A proline stands out on a strand near the N-terminus of the target, a ribosomal protein S18 acetylase RimI-like enzyme from Pseudomonadota. Its ring lies among leucines, valines and an isoleucine, in a nonpolar patch bordered by charged residues.

Target sequence: MDILPASFAHASQIAQLHWASWAATYGDVLTPDYLAHTAPAERQRIWAERLAAPAADQVVLVAEHAGEVAGFSCLYLARHEEWGSYLDNLHVAARWQGQAIGQRLLRAAAQVCEVRYPGLGLYLLVNQTNERAQRFYQANGAHNAQDSVWHAPDGSTVPTFIFRWPRASTLTRS

Starting design, a 66-residue minibinder: DPVVLLFLNEEQAREYLERNADRSRRRKRRMYRAIRRLLRRFAGELSKEFIELVYAEARRLGFAKQ

This is the structural model for those sequences.
């Protein structure tokens, strides 16, 4: 299992994983019609675009085994002056869960942040109902900074928390 | 994780390797094998000078066999 920068060749697998993660986790958050009929093609288009012409602040990592994408993360460097770099996505495929792949991806993203922007941290939005993800981030040293919302692509407004690490080095030590 | 090297300039890459130089011999050999895989796979996207620097620093810091 190697952590690699994503390339355009990964776009379709990332999109499928992203959709499958939403379908498994957000079935009571996003509308069933959006998940069934819009999200699959939408995720394919978005990831093709993101990886064909990556933004300068975009860091997309994959965990890869024998050509299979087991997980991915998407990070935007230095997006917020106070909170630092924004972790937009962190997903591990269901069959690959329980093997610390999420922790490896999170740590690798934090290492890029630490070296590129010393002294800045990381932050993310996590749905208030996603207790499993909240426990994962808290076990890795994040704290709940405040309430927020996600304006989801199906038009819903989803309650979230902003979780943050004030310094990326919290994740890179040990 | 060695993937970090692909997002770094030469000075940052040197610092990354130096910070990891105090690891066990077994861990450093594993890291070196992973570094080689990455540099070979992404050689077309990296300068020759950068690749040579990473190999030279890895040898100097004891990641490779003597």
């Amino acid at each position: 299992m190697d952590i690699l920068p994503a390339s355009f060749a990964h776009a379709s697998q990332i999109a499928q994983l992203h959709w499958a993660s939403w379908a498994a986790t957000y079935g009571d958050v996003l509308t069933p019609d959006y998940l069934a009929h819009t999200a699959p093609a939408e995720r394919q288009r978005i990831w093709a675009e993101r990886l064909a012409a990556p933004a300068a602040d975009q860091v997309v990592l994959v965990a890869e085994h024998a050509g299979e994408v087991a997980g991915f993360s998407c990070l935007y460097l230095a997006r917020h002056e106070e909170w630092g770099s924004y972790l937009d996505n962190l997903h591990v495929a269901a069959r690959w869960q329980g093997q610390a792949i999420g922790q490896r991806l999170l740590r690798a993203a934090a290492q890029v942040c630490e070296v590129r922007y010393p002294g800045l941290g990381l932050y993310l939005l996590v749905n208030q109902t996603n207790e499993r993800a909240q426990r994962f981030y808290q076990a890795n040293g994040a704290h709940n900074a405040q309430d927020s919302v996600w304006h989801a692509p199906d038009g819903s407004t989803v309650p979230t928390f902003i979780f943050r690490w004030p310094r990326a080095s919290t994740l890179t030590r040990s | 994780d060695p993937v970090v090297l692909l997002f770094l300039n030469e000075e940052q890459a040197r610092e990354y390797l130096e910070r990891n130089a105090d690891r066990s011999r077994r861990r450093k050999r594993r890291m070196y094998r992973a570094i080689r895989r990455l540099l070979r796979r992404f050689a077309g996207e990296l300068s020759k000078e950068f690749i040579e620097l990473v190999y030279a620093e890895a040898r100097r810091l004891g990641f490779a066999k003597q």

All structures and outcomes here are computed predictions, untested by experiment.

The proline is target P5, and binder V3, L6 and F7 from helix 1 gather around it, along with F42 from helix 3. Mutations are always in the binder, and each variant is compared with the reference, the best design so far.

## F7Q and R37N

Do F7Q and R37N confer improved recognition of the target?

Result: No, predicted recognition worsens greatly. In the reference, binder F7 rests against target P5, V59, L61 and V112, while binder R37 on helix 3 forms a salt bridge with target D2. The variant cannot be placed reliably on the target. Losing either the nonpolar ring or the positive charge could be responsible.

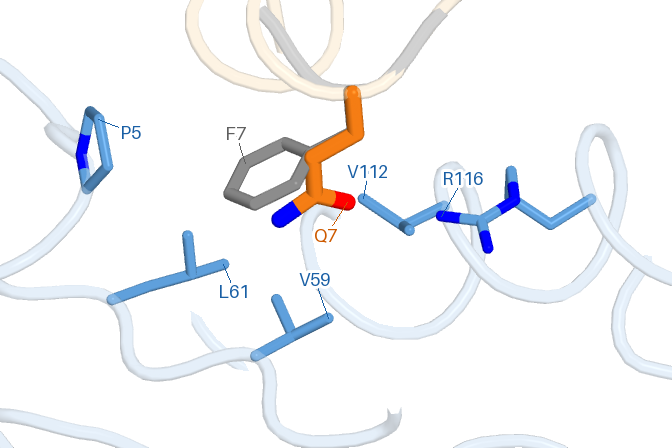
F7Q on the reference pose, with the old side chain gray, the new one orange and target residues, including P5, V59, L61 and V112, blue. In every panel, a dashed line is a polar contact in that particular model; the discussion ignores those that don't recur across predictions.

## D1M and F42R

Would the variant with D1M and F42R be preferred over the reference for engaging the target?

Result: No, the reference is predicted to bind far better. D1, at the binder's tip, pairs with target R104, and binder F42 covers target L4 and P5. Methionine cannot form that salt bridge, and arginine brings charge to a nonpolar surface. Either may explain why no dependable binding arrangement emerges.

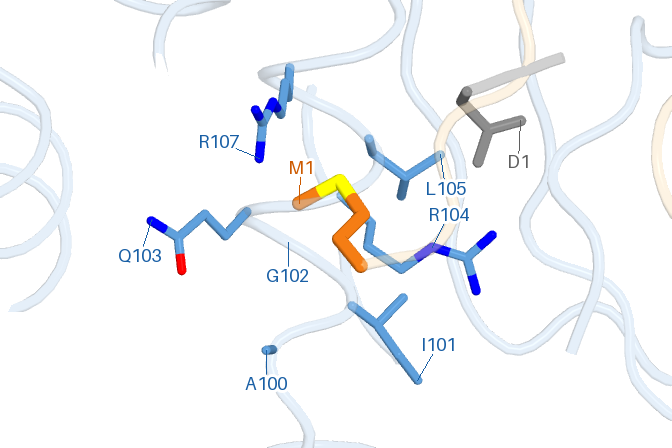
D1M on the reference pose, near target Q103, R104 and R107.

## F7Y and F42G

How do F7Y and F42G rate as modifications to binding?

Result: Harmful, most likely, according to the prediction. Binder Y7 still meets target V59, L61 and V112 but misses P5, and G42 has no side chain to cover target L4 and P5. New contacts from binder V4 and Q12 to target V115 apparently do not compensate.

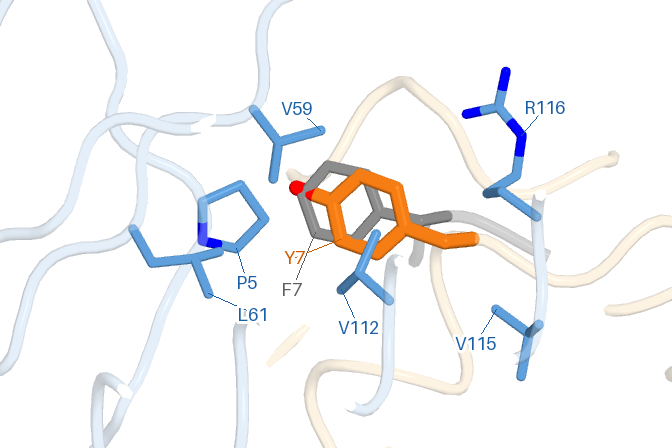
F7Y among target P5, V59, L61 and V112.

## L8V and F42V

In which direction, if any, does binding move with L8V and F42V?

Result: Sharply downward; modelled binding deteriorates. Binder L8, in the loop after helix 1, leans on target V115, as binder F42 does on target L4 and P5. The variant has no trustworthy placement. Both positions stay nonpolar, so the loss may reflect valine's shorter reach or different shape.

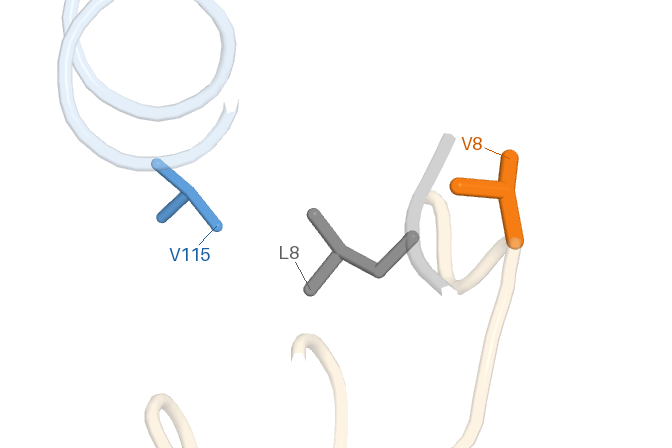
L8V on the reference pose, beside target V115.

## R27E

What binding outcome is expected of R27E relative to the reference?

Result: Likely improved in the prediction, and this variant becomes the reference. Position 27, on binder helix 3, makes no lasting contact with the target as either residue, so contacts do not explain the gain. It lies in a run of basic residues, where glutamate might ease repulsion within the helix.

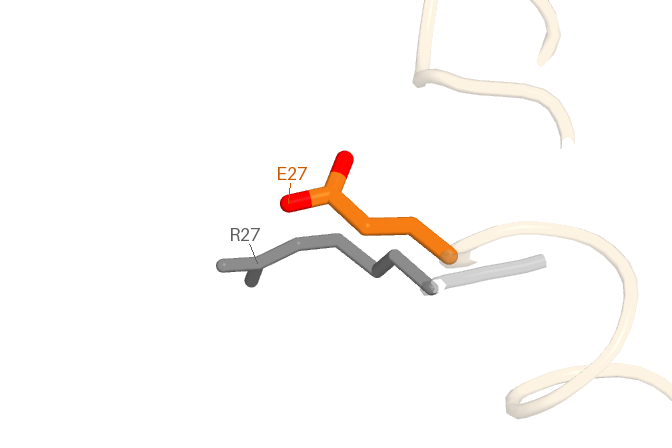
R27E, with no target residue near enough to draw.

## F7Y and A21R

How is the thermodynamic favourability of binding affected by F7Y and A21R?

Result: It is predicted to go up, and both mutations join R27E in the reference. Binder Y7 keeps the ring's contacts with target P5, V59, L61 and V112, while position 21, in a binder loop, stays off the interface.

The contacts offer no clear reason for the gain. The backbone at binder position 7 loses a hydrogen bond to target R116, and binder V3, L8 and Q12 ease away from target L61, R116 and V115, respectively. Still, tyrosine is evidently acceptable here, which suggests that F42G was the liability in the earlier pairing.

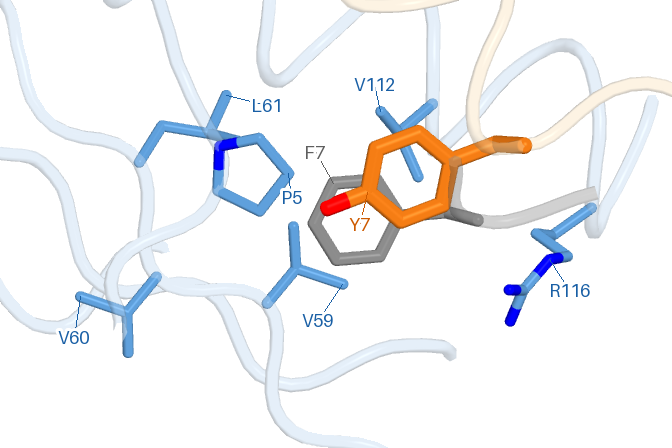
F7Y with target P5, V59, L61, V112 and R116.

## Q12F

Does Q12F confer improved recognition of the target?

Result: No, computed recognition becomes much worse. Binder Q12, on helix 2, only grazes target V115, and phenylalanine does the same, so the contacts leave the drop unexplained. One possibility is that this edge position leaves a large nonpolar ring exposed to water.

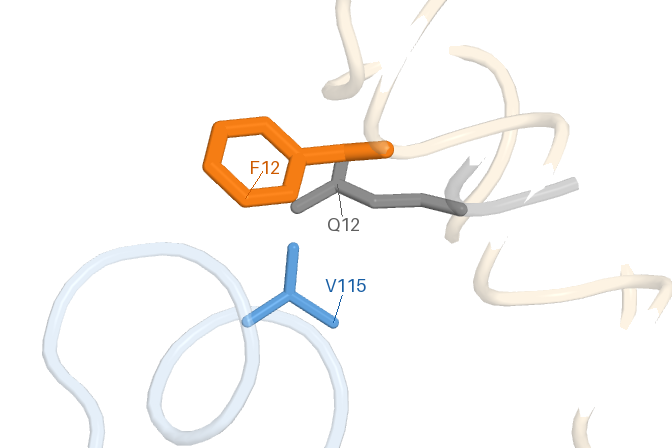
Q12F beside target V115.

## E57Q

Would the E57Q variant be preferred over the reference?

Result: No; neither is predicted to bind appreciably better, and E57 stays. This position on binder helix 4 has no stable target contact before or after, consistent with its charge mattering little.

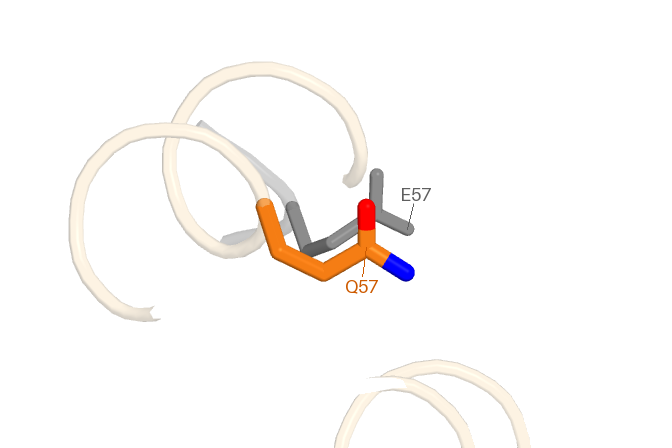
E57Q, with no target residue within drawing distance.

## L38E

How does L38E rate as a modification to binding?

Result: Very harmful, the prediction suggests. Binder L38, on helix 3, only brushes target I3 and L4, yet with glutamate the binder finds no convincing position. A charge may be costly so near nonpolar residues and the acidic target D2, or leucine may help hold the binder's fold together.

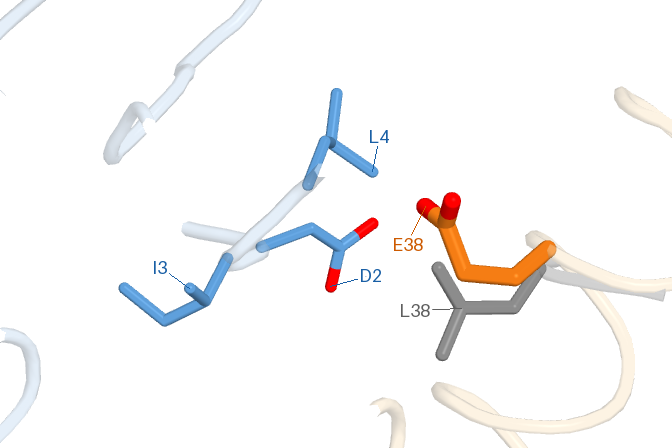
L38E on the reference pose, near target D2, I3 and L4.

## L8A and A58L

Which way, if at all, does binding shift with L8A and A58L?

Result: Upward; predicted binding improves, and both mutations enter the reference. Shortening binder L8 leaves it just skimming target V115. Binder V4 and Q12 now settle against that valine, and Q12 hydrogen-bonds to its backbone. Position 58, on binder helix 4, remains off the interface. Alanine may make room for its neighbours, or L58 may firm up the fold; the two effects cannot be separated.

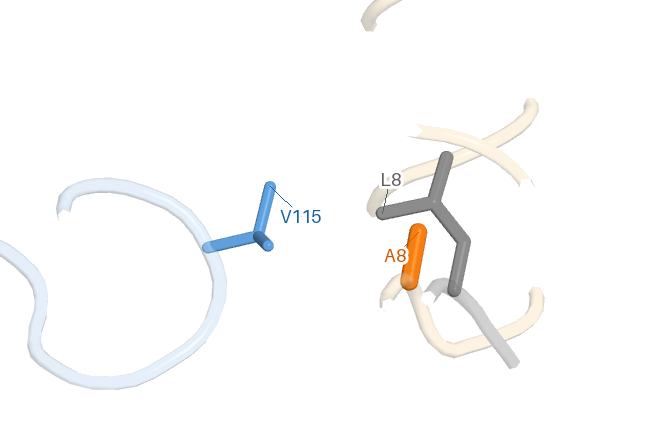
L8A beside target V115.

## V3W and R37H

What is the expected binding outcome of V3W and R37H?

Result: Likely much impaired, with no reliable complex predicted. Binder V3 fits against target I3, L4 and P5, where tryptophan may be too bulky. Histidine, shorter than arginine and mostly uncharged, is also unlikely to preserve the salt bridge from binder R37 to target D2.

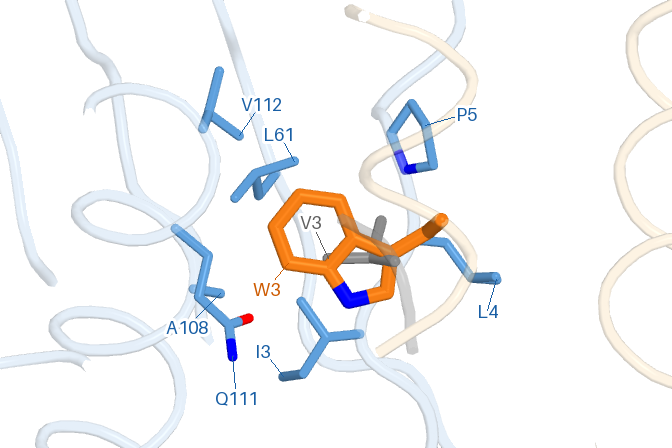
V3W among target I3, L4, P5 and L61.

## Y7F and F42Y

What happens to the thermodynamic favourability of binding with Y7F and F42Y?

Result: It is computed to fall steeply. Binder F7 keeps target P5, V59 and V112 but loses L61. Binder Y42 stays on target P5 and hydrogen-bonds to its backbone, but gives up target L4. The new bond may not repay the lost nonpolar contact, though neither mutation can be blamed alone.

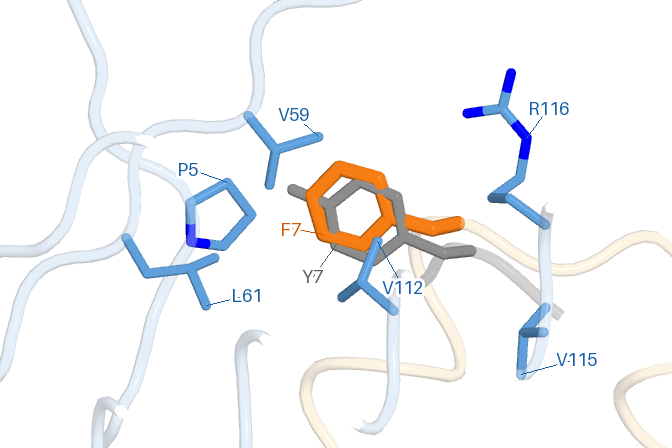
Y7F among target P5, V59, L61 and V112.

## Y7W and R41I

Do Y7W and R41I improve recognition of the target?

Result: No, predicted recognition is far poorer, and the binder's placement becomes uncertain. Tryptophan may be too large for the spot binder Y7 occupies among target P5, V59, L61 and V112. Isoleucine, meanwhile, cannot replace the salt bridge between R41, on binder helix 3, and target E64.

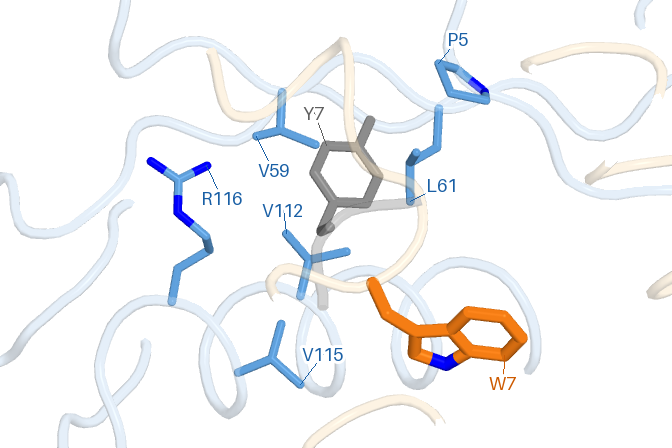
Y7W on the reference pose, with target P5, V59, L61 and V112.

## Y7E and Y16F

Would a variant carrying Y7E and Y16F be preferred for engaging the target?

Result: No, the reference is expected to bind far better. The variant yields no credible bound arrangement. Glutamate puts a charge where binder Y7 covers the target's nonpolar patch, which seems the likelier cause. However, Y16 on binder helix 2 lightly touches target Q111, and losing its hydroxyl may contribute.

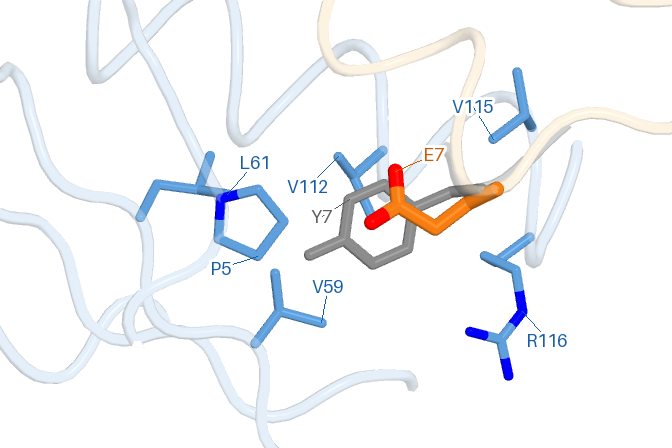
Y7E on the reference pose, with target P5, V59, L61 and V112.

## L6W and Q12T

How should L6W and Q12T be rated for binding?

Result: Strongly harmful, as modelled. Binder W6 still lies on target P5. Binder T12 still meets target V115 but lacks the hydrogen bond to its backbone, perhaps because threonine is too short. Elsewhere, binder Y7 trades target P5 for R116, and binder F42 loses target L4, suggesting a disturbed fit around the proline.

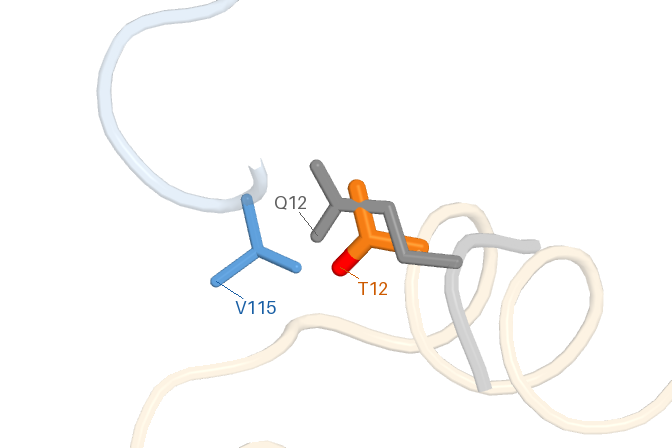
Q12T beside target V115.

## D1T and Q12F

What is the direction of any change in binding with D1T and Q12F?

Result: Downward; predicted binding deteriorates greatly. Binder T1 retains the contacts with target I3 and Q111, gains a side-chain hydrogen bond to the latter and reaches target A108, but the salt bridge to target R104 is gone. Binder F12 touches target V115 without bonding to its backbone. Since Q12F alone fares badly in an earlier variant, the effect of D1T remains unclear.

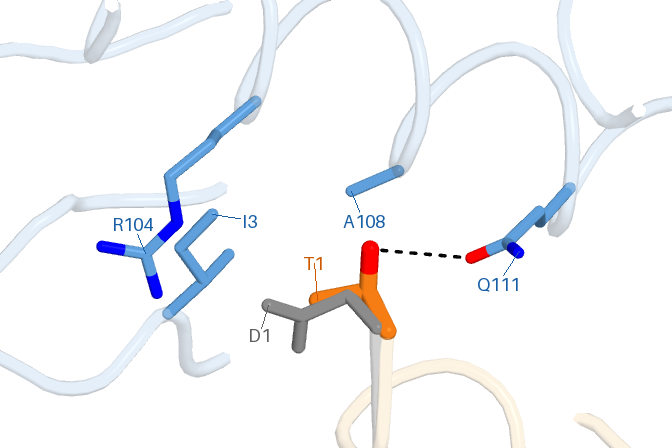
D1T with target I3, R104, A108 and Q111.

## V3A and L6Y

How is binding with V3A and L6Y expected to compare with the reference?

Result: Likely severely impaired, by the prediction. Binder V3 and L6 both flank target P5, and V3 also meets target I3 and L4. The variant has no well-defined position on the target. Alanine may leave a gap, or tyrosine may crowd the proline.

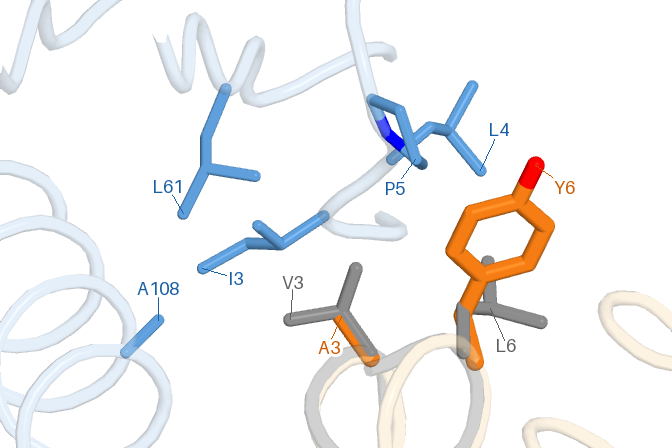
V3A and L6Y on the reference pose, near target I3, L4 and P5.

## F42R and G44E

How do F42R and G44E affect the thermodynamic favourability of binding?

Result: It is predicted to drop a long way, and the binder sits differently. Where binder F42 covers target L4 and P5, R42 instead pairs with target D88, close to the like-charged target R50 and R79. Position 44 on binder helix 3, previously without a steady partner, pairs with target R45 but lies near target E49. These salt bridges come with likely repulsion and seem a poor exchange for nonpolar contact.

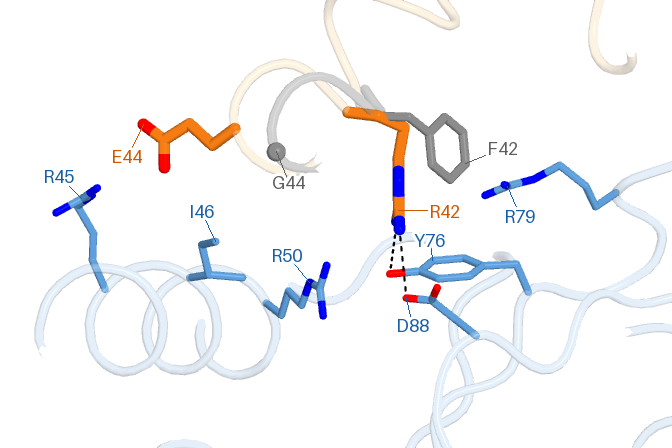
F42R and G44E with the old binder laid onto the new pose, near target R45, R50, R79 and D88.

## L38W and R41I

Do L38W and R41I confer improved recognition of the target?

Result: No, modelled recognition worsens greatly. Binder W38 presses on target L4, which leucine only brushes, while binder F42 loses that contact, as though displaced. Binder I41 makes no lasting contact, and binder R37 takes over the salt bridge to target E64. The rearrangement apparently fails to make up for what is lost.

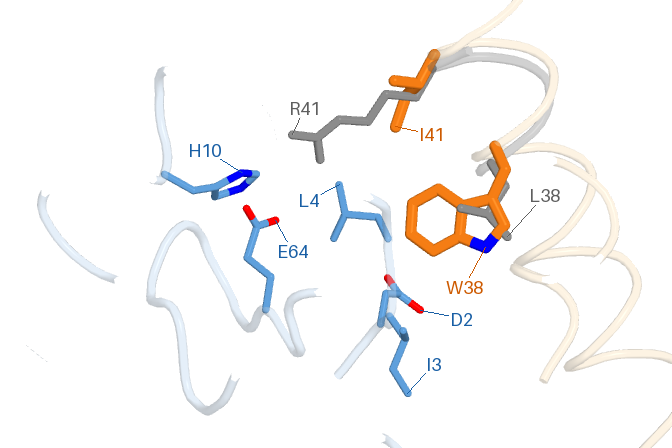
L38W and R41I with target D2, L4, H10 and E64.

## The resulting design

The best design carries F7Y, L8A, A21R, R27E and A58L. It is predicted to bind far better than the start, with a confidently modelled interface.

Final sequence: DPVVLLYANEEQAREYLERNRDRSRREKRRMYRAIRRLLRRFAGELSKEFIELVYAELRRLGFAKQ

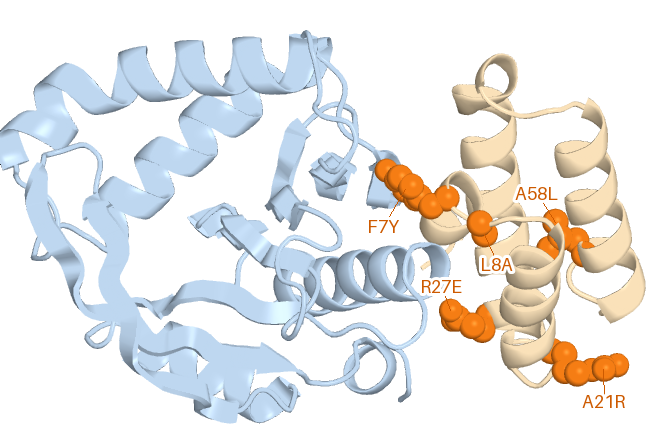
The final complex, with the target pale blue, the binder pale orange and side chains that differ from the start as orange spheres.

The predictions favour a close nonpolar fit around target P5. That means medium-sized aliphatic side chains at binder V3 and L6, phenylalanine at 42 over target L4 and P5, and an aromatic ring at 7, tyrosine in the best design, reaching target V59, L61 and V112. Binder V4 extends this surface to target Q111 and V115, and a small residue at binder position 8 is compatible with it.

Around the rim, the favoured design pairs binder D1, R37 and R41 with target R104, D2 and E64, respectively, and uses binder Q12 to hydrogen-bond to the backbone of target V115. Positions away from the interface also deserve attention, as R27E shows.

The clearest things to avoid are phenylalanine at binder position 12 and glutamate at 38, each tested alone. Paired mutations give less certain guidance, but the predictions also argue against charge at binder positions 7 and 42, tryptophan at 3, 6, 7 or 38, shrinking V3 or F42, and giving up the salt bridges at the rim.